Interviewer: The starting design is an antibody Fv against thioredoxin from Bacillales.

The target sequence is: MKELQENELESIKDDVYLLYLYTPFCGTCQLAAKMLSVAEEMLPGVAFYKNNVNYSPVFAKAFQIESVPCFLLFKDGKLVEKGYAFRSVSYLYELIKQKTSETSSM

The starting design is: VH: QVQLVQSGAEVKKPGASVKVSCKAFGYTFTDYTIHWVRQAPGQGLEWVGWIDPQMGITNYAQKFQGRVTMTRDTSISTAYMELSRLRSDDTAVYYCARAVLITSALDIWGQGTMVTVSS VL: DIQMTQSPSSVSASVGDRVTIACRASESISDALNWYQQRPGKAPQLLIYNASTLHSGVPSRFSGSGSGTDFTLTINSLQPEDFATYYCQQVDGDTMTFGGGTKLEIK

A model of the two together, with the target as the first chain:
Amino acid sequence: MKELQENELESIKDDVYLLYLYTPFCGTCQLAAKMLSVAEEMLPGVAFYKNNVNYSPVFAKAFQIESVPCFLLFKDGKLVEKGYAFRSVSYLYELIKQKTSETSSM
Amino acid sequence: QVQLVQSGAEVKKPGASVKVSCKAFGYTFTDYTIHWVRQAPGQGLEWVGWIDPQMGITNYAQKFQGRVTMTRDTSISTAYMELSRLRSDDTAVYYCARAVLITSALDIWGQGTMVTVSS
Amino acid sequence: DIQMTQSPSSVSASVGDRVTIACRASESISDALNWYQQRPGKAPQLLIYNASTLHSGVPSRFSGSGSGTDFTLTINSLQPEDFATYYCQQVDGDTMTFGGGTKLEIK
């Protein structure tokens, strides 16, 4: 996953992306990162980014981020999922597929 | 209601080991990390390291690598710090503190455990 | 490792005074800085996180400012209970480092 700085978080151009939020003193974040790395390999149509929230307090406040690890899933510039529960790679894979395949405008 | 309660004061000889306990009350123990910070008499605060109670993942300050071991028992909501090969300059109050994951801020501290190392 | 330098090491002031305590990081840490108060014989207590955000229950006479390498804790209208030692702490990377502390003595 590519690390983004706070000033990059609201200028992402991808049609579908997941933004992973973490801090370095977080053991559950290390597990979440491993799960997301596997999910990234399984979902080549979805861009995966990460951000250390210690450097992004304005963004965290704006998106009401209450804890880490946290993921934000965006489709067409809109937030479609905010999650704190990572559960398993299978869970993340199915959730991302479901949320990014919903409602295509023709 | 939220608190960390540490084990009592210890007096040790050089070369011995000490194990300090830190029991959590009033919150879900595995939702926060536990940091250990020490303070020699009349001195400032020195970070020792941290443990993630859910995963058991640890990281130690370079100064303590090879002498410190941090563990936990989630069934009793208790973290432990063991420091081996004690020296007189390890004499300090040892604090445990929980960290808010999103800010890395130490928002609740234990009362401290005095460890005295003397010949 | 990131070095944290606090100044002054001690300061004397009167009740009602305004006091400023400085903290400098050896390299940029953005807003990854916390402030703690330690009263004599007590454990430290969190005052400020993310450089400028007051922890719950901390009086509004405390404020934090700065970003990057230079940070300031300000106490407006000192009260007798503000007699304590104040520590800054960086939380950048995989280590935590405290400043050397500033002892605030009430005249």
């Amino acid at each position: 996953m590519k690390e983004l700085q706070e000033n990059e978080l609201e200028s992402i151009k991808d049609d579908v992306y997941l933004l992973y939020l973490y801090t370095p003193f977080c053991g559950t974040c290390q597990l979440a990162a491993k799960m997301l790395s596997v999910a990234e390999e399984m979902l080549p149509g979805v861009a995966f980014y990460k951000n250390n929230v210690n450097y992004s307090p304005v963004f965290a406040k704006a998106f009401q981020i209450e804890s880490v690890p946290c993921f934000l899933l965006f489709k067409d510039g809109k937030l479609v999922e905010k999650g704190y529960a990572f559960r398993s790679v299978s869970y993340l894979y199915e959730l991302i597929k479901q949320k990014t395949s919903e409602t295509s405008s023709m | 209601q939220v608190q960390l309660v540490q084990s009592g004061a210890e007096v040790k000889k050089p070369g011995a080991s000490v194990k300090v306990s830190c029991k959590a009350f009033g919150y879900t123990f595995t939702d926060y990390t536990i940091h250990w910070v020490r303070q020699a008499p009349g001195q400032g605060l020195e970070w020792v390291g941290w443990i993630d109670p859910q995963m058991g993942i640890t990281n130690y300050a370079q100064k303590f690598q090879g002498r410190v071991t941090m563990t936990r028992d989630t069934s009793i909501s208790t973290a432990y710090m063991e420091l081996s090969r004690l020296r007189s300059d390890d004499t300090a109050v040892y604090y445990c503190a929980r960290a808010v994951l999103i800010t890395s801020a130490l928002d609740i501290w234990g009362q401290g455990t005095m460890v005295t190392v003397s010949s | 490792d990131i070095q944290m330098t606090q100044s002054p090491s001690s300061v004397s002031a009167s009740v009602g005074d305004r006091v400023t305590i400085a903290c400098r990081a050896s390299e940029s840490i953005s807003d990854a800085l916390n402030w703690y108060q330690q009263r004599p014989g007590k454990a430290p207590q969190l005052l400020i996180y993310n450089a400028s955000t007051l922890h719950s229950g901390v009086p509004s006479r405390f404020s934090g400012s700065g970003s990057g390498t230079d940070f300031t804790l300000t106490i407006n209208s000192l009260q007798p209970e503000d007699f304590a030692t104040y520590y800054c702490q960086q939380v950048d990377g995989d280590t935590m480092t405290f400043g050397g502390g500033t002892k605030l003595e009430i005249k």

How does it sit on the target?

Designer: All the structures and binding changes here are computed predictions, unconfirmed by measurement. Binder residues carry HC or LC, for heavy or light chain, and unlabelled residues are the target's. Numbering runs sequentially along each chain.

The target's loop residue Phe25 lies among HC His35, HC Trp47, HC Trp50, HC Ser104 and LC Met96. CDR-H2 covers the helix beginning at Gly27, while HC Ile102 reaches Val53 and the loop around Ile65. The light chain meets Asn54, Tyr55 and Pro57.

Interviewer: Take HC S104M with LC S30F. In CDR-H3, HC Ser104 touches Phe25 and hydrogen-bonds to Asn54; in CDR-L1, LC Ser30 rests against Tyr55. Would this variant be a stronger or weaker candidate?

Designer: Much weaker than the start, by prediction, and no reliable pose emerges. Methionine may crowd the site while giving up serine's hydrogen bond, but either mutation could be responsible.

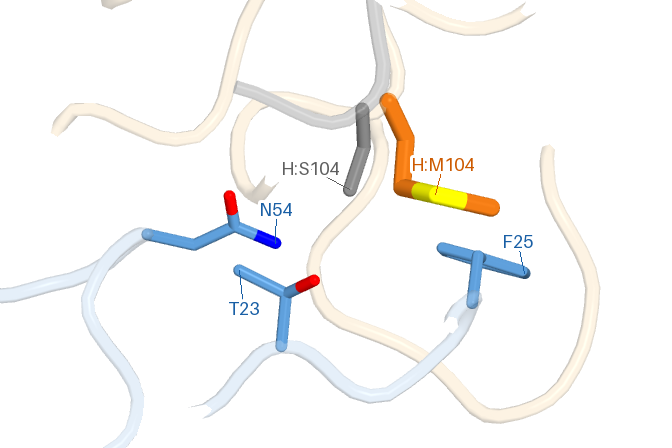
HC S104M overlaid on the earlier pose near Thr23, Phe25 and Asn54, with the old side chain gray, the new orange and the target blue. Here and below, any dashes link polar atoms that lie close in one sampled model; the text counts only contacts that most of the models share.

Interviewer: HC Ala99, in CDR-H3, has no steady target contact, and LC Ser30 touches Tyr55. Tell me if HC A99D with LC S30R compromises binding.

Designer: It doesn't; predicted binding strengthens, and both mutations carry forward. LC Arg30 keeps Tyr55 and hydrogen-bonds to Gln5, while HC Asp99 grazes Phe25. HC Thr33 gains a hydrogen bond to the Phe25 backbone and HC Leu101 meets Val68, though HC Trp50 leaves Cys26. Arginine's reach may help, but the credit cannot be divided.

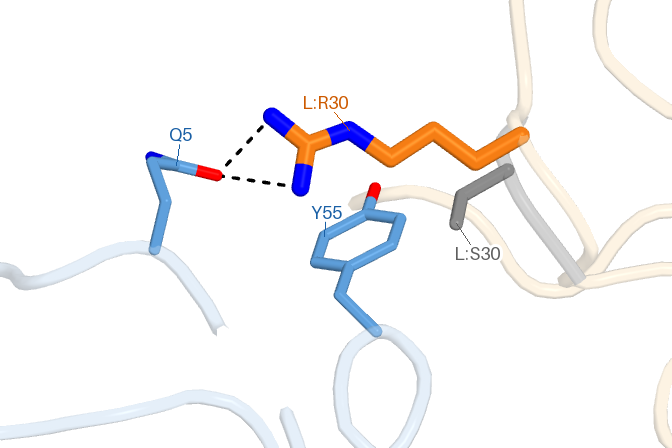
LC S30R with the target's Gln5 and Tyr55.

Interviewer: HC Ile102 lies against Val53 and Ile65, and HC Ser104 bridges Phe25 and Asn54. What would you expect from HC I102V with HC S104R?

Designer: Expect much weaker binding than the best design so far. The complex cannot be modelled with confidence. Valine shortens a hydrophobic contact, and arginine probably struggles to fit where serine sits.

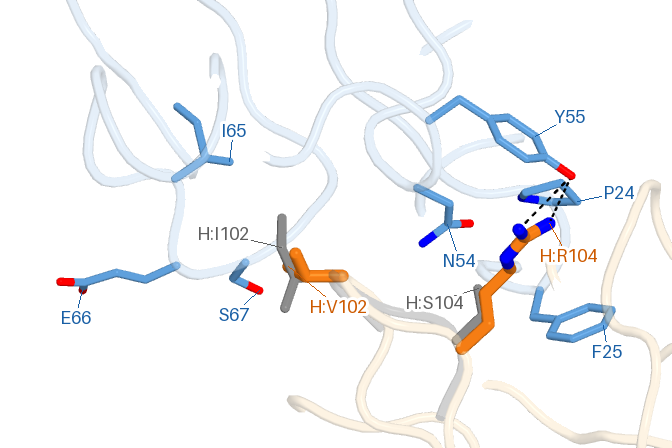
HC I102V and HC S104R near Phe25, Asn54 and Ile65.

Interviewer: In CDR-H1, HC Thr33 hydrogen-bonds to the Phe25 backbone. Does HC T33W favour binding or disfavour it?

Designer: The prediction strongly disfavours it and gives no dependable pose. Tryptophan removes the hydroxyl and probably puts too much bulk against the target's loop.

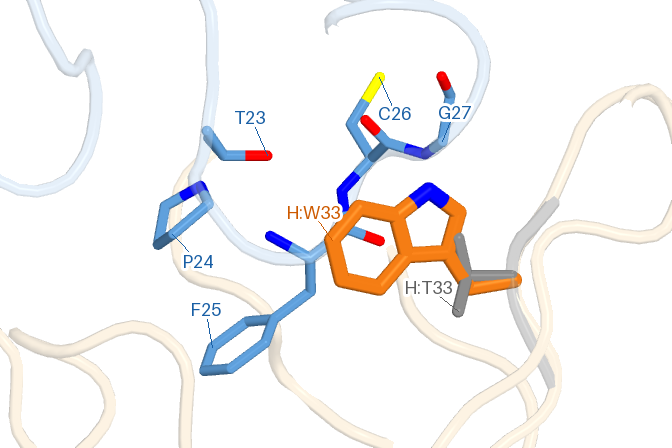
HC T33W overlaid on the earlier pose beside Pro24, Phe25 and Cys26.

Interviewer: HC Ile57, in CDR-H2, touches Gly27, and LC Arg30 contacts Gln5 and Tyr55. Would HC I57H with LC R30F make a stronger or weaker candidate?

Designer: Far weaker, the prediction suggests, with its placement uncertain. Phenylalanine cannot hydrogen-bond to Gln5, and histidine makes a hydrophobic contact more polar. Either could matter, since neither trial with LC Phe30 isolates it.

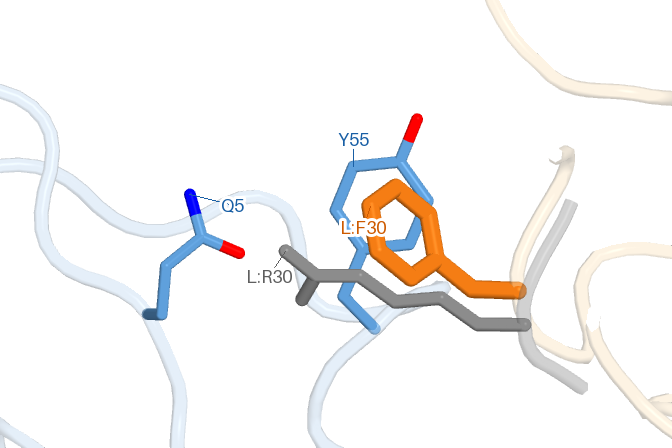
LC R30F with the target's Gln5 and Tyr55.

Interviewer: HC His35, in CDR-H1, presses against Phe25, while LC Gly93, in CDR-L3, skims Pro24, Phe25 and Tyr55. Tell me if HC H35G with LC G93K compromises binding.

Designer: Yes, predicted binding is severely compromised, and no trustworthy pose remains. Glycine presumably removes a wall of the Phe25 pocket, and lysine may fit poorly in the light-chain loop.

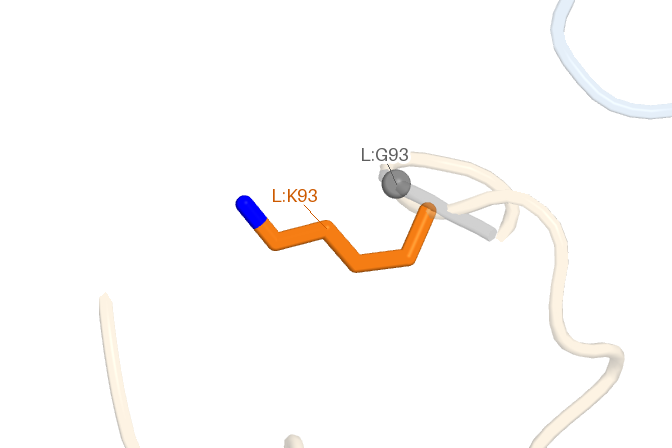
LC G93K, with no target residue near enough to be drawn.

Interviewer: What would you expect from HC S104Y with LC T95W? The serine contacts Phe25 and Asn54, and LC Thr95, in CDR-L3, only brushes Phe25.

Designer: Expect much weaker binding, with no settled pose. Methionine, arginine and tyrosine at HC 104 all accompany large losses. That suggests room for only a small residue, although each comes with another mutation.

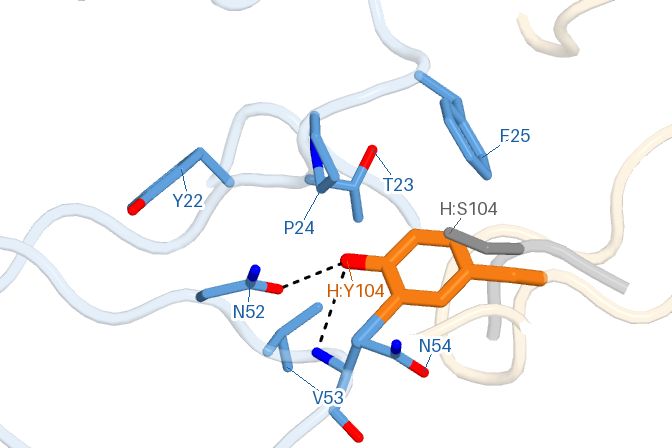
HC S104Y among target residues including Thr23, Phe25 and Asn54.

Interviewer: HC Met55, in CDR-H2, touches Leu31, and HC Ile102 touches Val53 and Ile65. Does HC M55T with HC I102W favour binding or disfavour it?

Designer: Disfavours it, as modelled. HC Thr55 meets Thr28 and Leu31, and HC Asp52 gains hydrogen bonds to the target backbone. However, HC Trp102 makes only glancing contacts, and LC Val91 loses its backbone hydrogen bond to Asn54. Poor seating of the tryptophan is plausible but unproven.

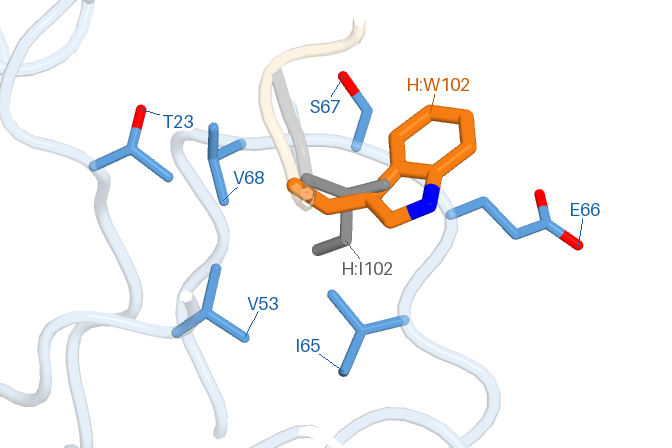
HC I102W near Val53, Ile65 and Val68.

Interviewer: HC His35 touches Phe25, and HC Trp50, in CDR-H2, covers Phe25 and Gly27. Would HC H35F with HC W50M be stronger or weaker?

Designer: Much weaker in the prediction, which cannot place the binder reliably. Both replacements are hydrophobic, so I infer that the pocket needs a particular shape as well as a greasy lining.

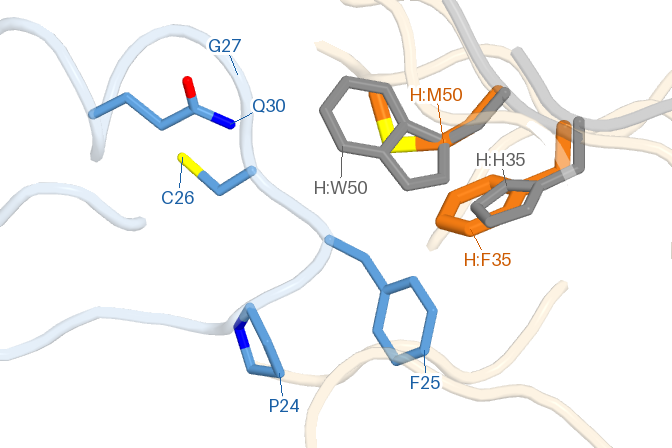
HC W50M and HC H35F near Phe25, Cys26 and Gly27.

Interviewer: Tell me if HC M55N alone compromises binding, given that the methionine rests on Leu31.

Designer: It doesn't; computed binding is far stronger, making this the best design so far. HC Asn55 keeps Leu31 and hydrogen-bonds to Thr28. HC Asp52 gains hydrogen bonds to the Gly27 and Thr28 backbone, and HC Trp50 regains Cys26. A short polar side chain seems to suit this helix end, outweighing the lost contact of HC Gln54 with Thr28 and the lost backbone bond of HC Leu101 to Thr23.

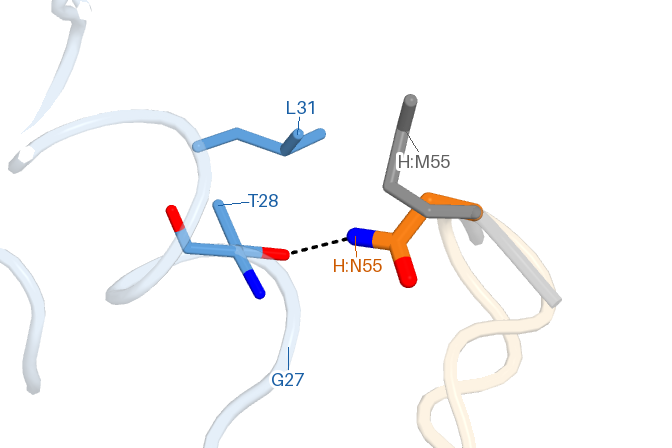
HC M55N with Gly27, Thr28 and Leu31.

Interviewer: HC Ile57 now touches both Gly27 and Leu31. What would you expect from HC I57T?

Designer: Expect weaker binding, likely. HC Thr57 retains Gly27 but loses Leu31, and a backbone hydrogen bond from LC Gly93 to Tyr55 also disappears. The smaller, more polar threonine probably covers the leucine less well.

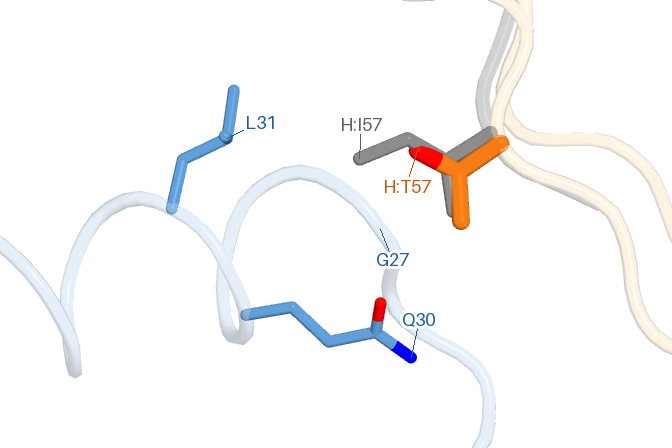
HC I57T with Gly27, Gln30 and Leu31.

Interviewer: In CDR-H2, HC Asp52 hydrogen-bonds to the backbone of Gly27 and Thr28, and to the Thr28 side chain. Does HC D52N favour binding or disfavour it?

Designer: It heavily disfavours predicted binding, leaving no convincing pose. The start of a helix exposes backbone NH groups that suit a negative carboxylate. Asparagine is similar in size, so the loss probably reflects the missing charge and acceptor oxygen.

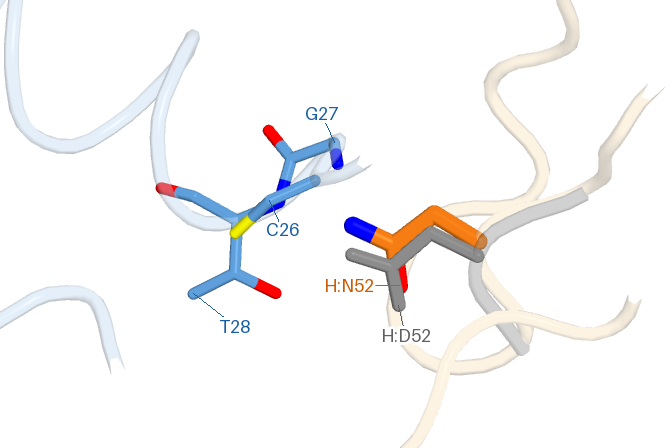
HC D52N overlaid on the earlier pose beside Cys26, Gly27 and Thr28.

Interviewer: HC Trp50 spans Phe25, Cys26 and Gly27, while LC Arg30 contacts Gln5 and Tyr55. Would HC W50I with LC R30H be a stronger or weaker candidate?

Designer: Far weaker, as computed. HC Ile50 keeps only Phe25, LC His30 keeps only Tyr55, and LC Gly93 loses its bond to Tyr55. Both replacements appear to lack reach, though their effects cannot be separated.

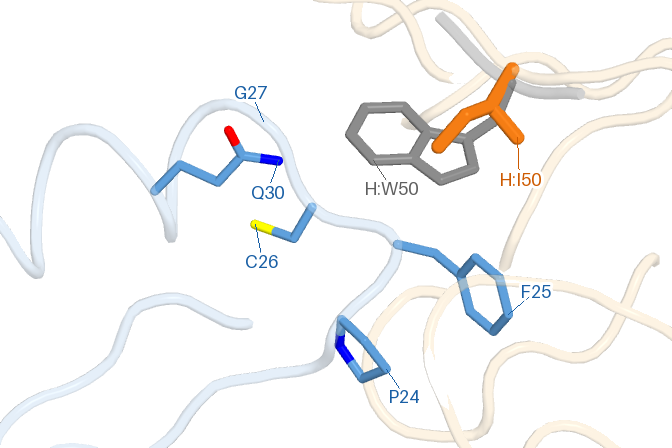
HC W50I near Phe25, Cys26 and Gly27.

Interviewer: LC Asp31, in CDR-L1, now has no steady contact, and LC Asn50, in CDR-L2, lies against Pro57. Tell me if LC D31T with LC N50A compromises binding.

Designer: It doesn't; modelled binding strengthens, and both join the best design so far. LC Thr31 brushes Asn54 and Pro57, and LC Ala50 keeps Pro57. The contacts change too little to explain the gain, though a less polar surface may suit proline's ring.

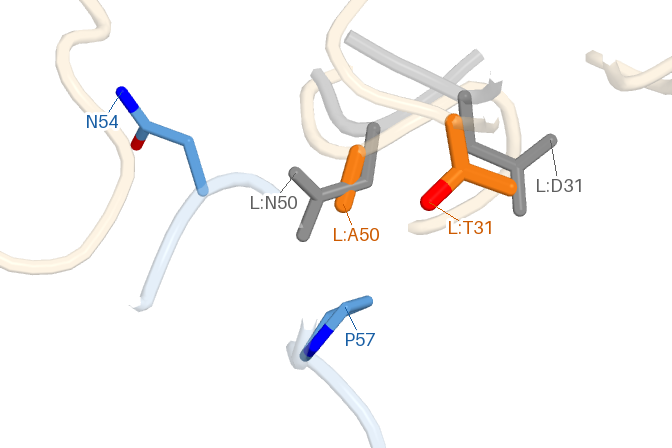
LC N50A and LC D31T with Asn54 and Pro57.

Interviewer: LC Gly93 hydrogen-bonds through its backbone to Tyr55. What would you expect from LC G93F?

Designer: Expect weaker binding, probably. LC Phe93 merely grazes Pro24 and Phe25, the hydrogen bond goes, and LC Ala32 loses contact with Tyr55. Glycine may permit a backbone shape that larger residues resist.

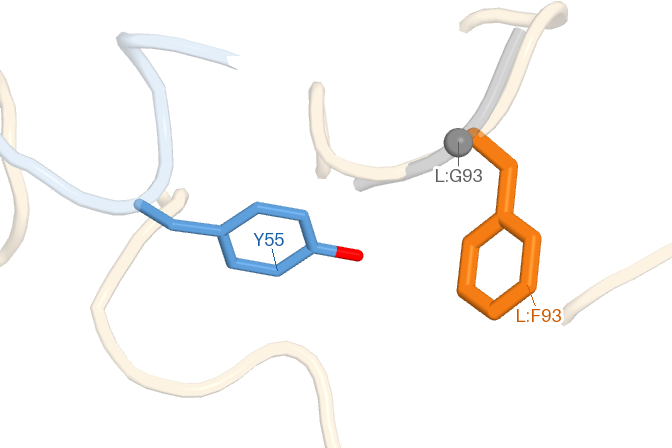
LC G93F with the target's Tyr55.

Interviewer: In CDR-L3, LC Met96 sits against Phe25. Does LC M96W favour binding or disfavour it?

Designer: Strongly disfavours it, by prediction. LC Trp96 still touches Phe25, but HC Ser104 loses Phe25, HC Trp50 loses Cys26 and LC Ala50 loses Pro57. The rigid ring may push the target away from both chains.

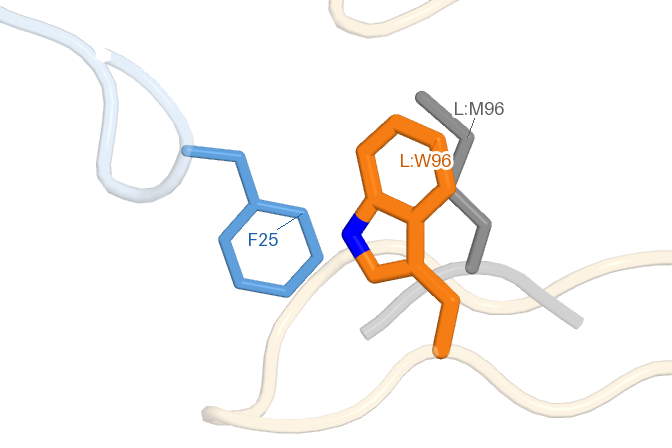
LC M96W with the target's Phe25.

Interviewer: HC His35 and HC Trp50 both meet Phe25, with the tryptophan also covering Cys26 and Gly27. Would HC H35V with HC W50F be stronger or weaker?

Designer: Weaker, the prediction suggests. HC Val35 makes no lasting contact and HC Phe50 reaches only Phe25, although LC Ala32 picks up Asn54. The loss is milder than in the other trials at HC 50, perhaps because an aromatic ring remains, but the accompanying mutations differ.

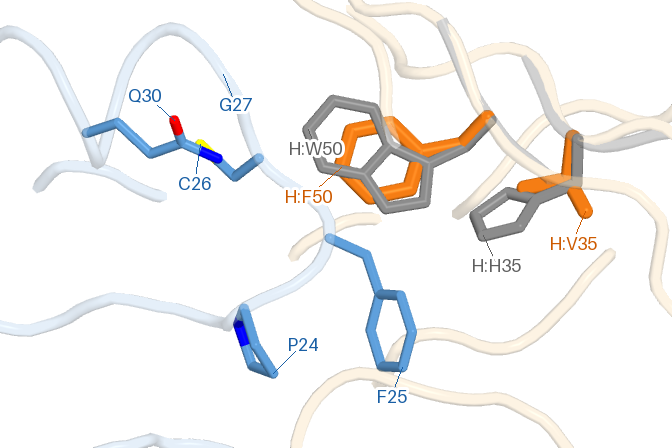
HC W50F and HC H35V near Phe25, Cys26 and Gly27.

Interviewer: HC Asp99 only just reaches Phe25. Tell me if HC D99Y compromises binding.

Designer: Yes, predicted binding is badly compromised. HC Tyr99 settles against Phe25, but HC Ser104 loses that contact, LC Ala50 leaves Pro57, and LC Val91 loses its bond to Asn54. The added ring seems to gain its contact by displacing others.

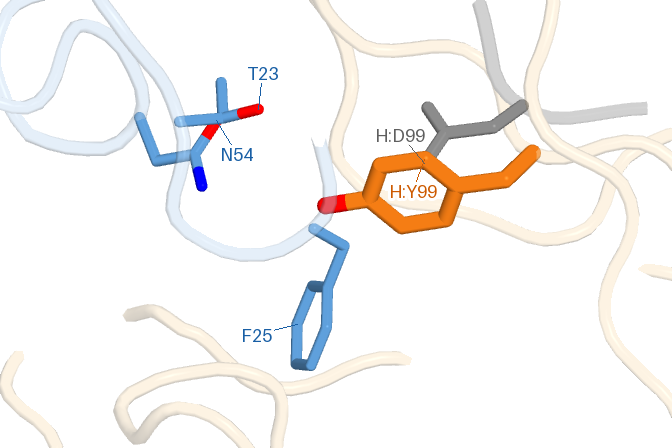
HC D99Y with Thr23, Phe25 and Asn54.

Interviewer: Which design ranks highest overall?

Designer: The one combining HC M55N, HC A99D, LC S30R, LC D31T and LC N50A. It is predicted to bind far better than the start, and its interface is modelled confidently.

Its sequence is: VH: QVQLVQSGAEVKKPGASVKVSCKAFGYTFTDYTIHWVRQAPGQGLEWVGWIDPQNGITNYAQKFQGRVTMTRDTSISTAYMELSRLRSDDTAVYYCARDVLITSALDIWGQGTMVTVSS VL: DIQMTQSPSSVSASVGDRVTIACRASESIRTALNWYQQRPGKAPQLLIYAASTLHSGVPSRFSGSGSGTDFTLTINSLQPEDFATYYCQQVDGDTMTFGGGTKLEIK

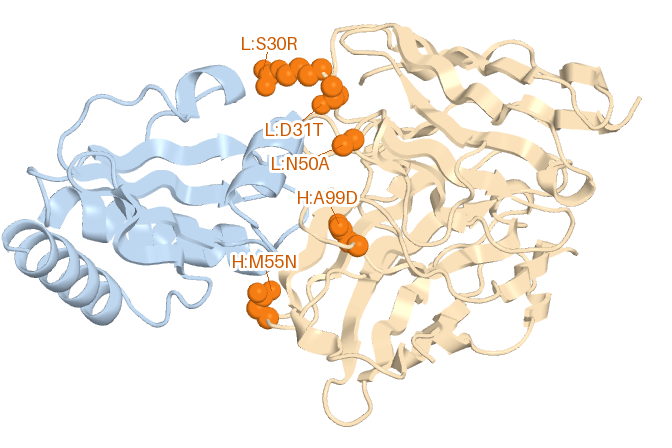
The whole final complex, with the target pale blue, the binder pale orange and side chains that differ from the start as orange spheres.

Interviewer: What does this target want from a binder?

Designer: The predictions favour a closely fitted pocket for Phe25, lined by HC His35, the broad ring of HC Trp50, flexible LC Met96 and small HC Ser104, which also hydrogen-bonds to Asn54. HC Thr33 adds a hydrogen bond to the Phe25 backbone.

At the helix beginning with Gly27, they favour a carboxylate at HC 52, a short amide at HC 55 and hydrophobic isoleucine at HC 57. HC Ile102 supplies aliphatic contact with Val53 and Ile65.

On the light-chain side, the backbones of LC Val91 and LC Gly93 hold Asn54 and Tyr55 respectively, and LC Asp92 also bonds to Tyr55. LC Arg30, LC Thr31, LC Ala50 and HC Asp99 are favoured too, though only as members of pairs.

The predictions argue against neutralising HC Asp52, trimming the pocket walls, or putting bulky aromatics at HC 33, HC 99, LC 93 and LC 96. Large side chains at HC 104 are probably best avoided as well.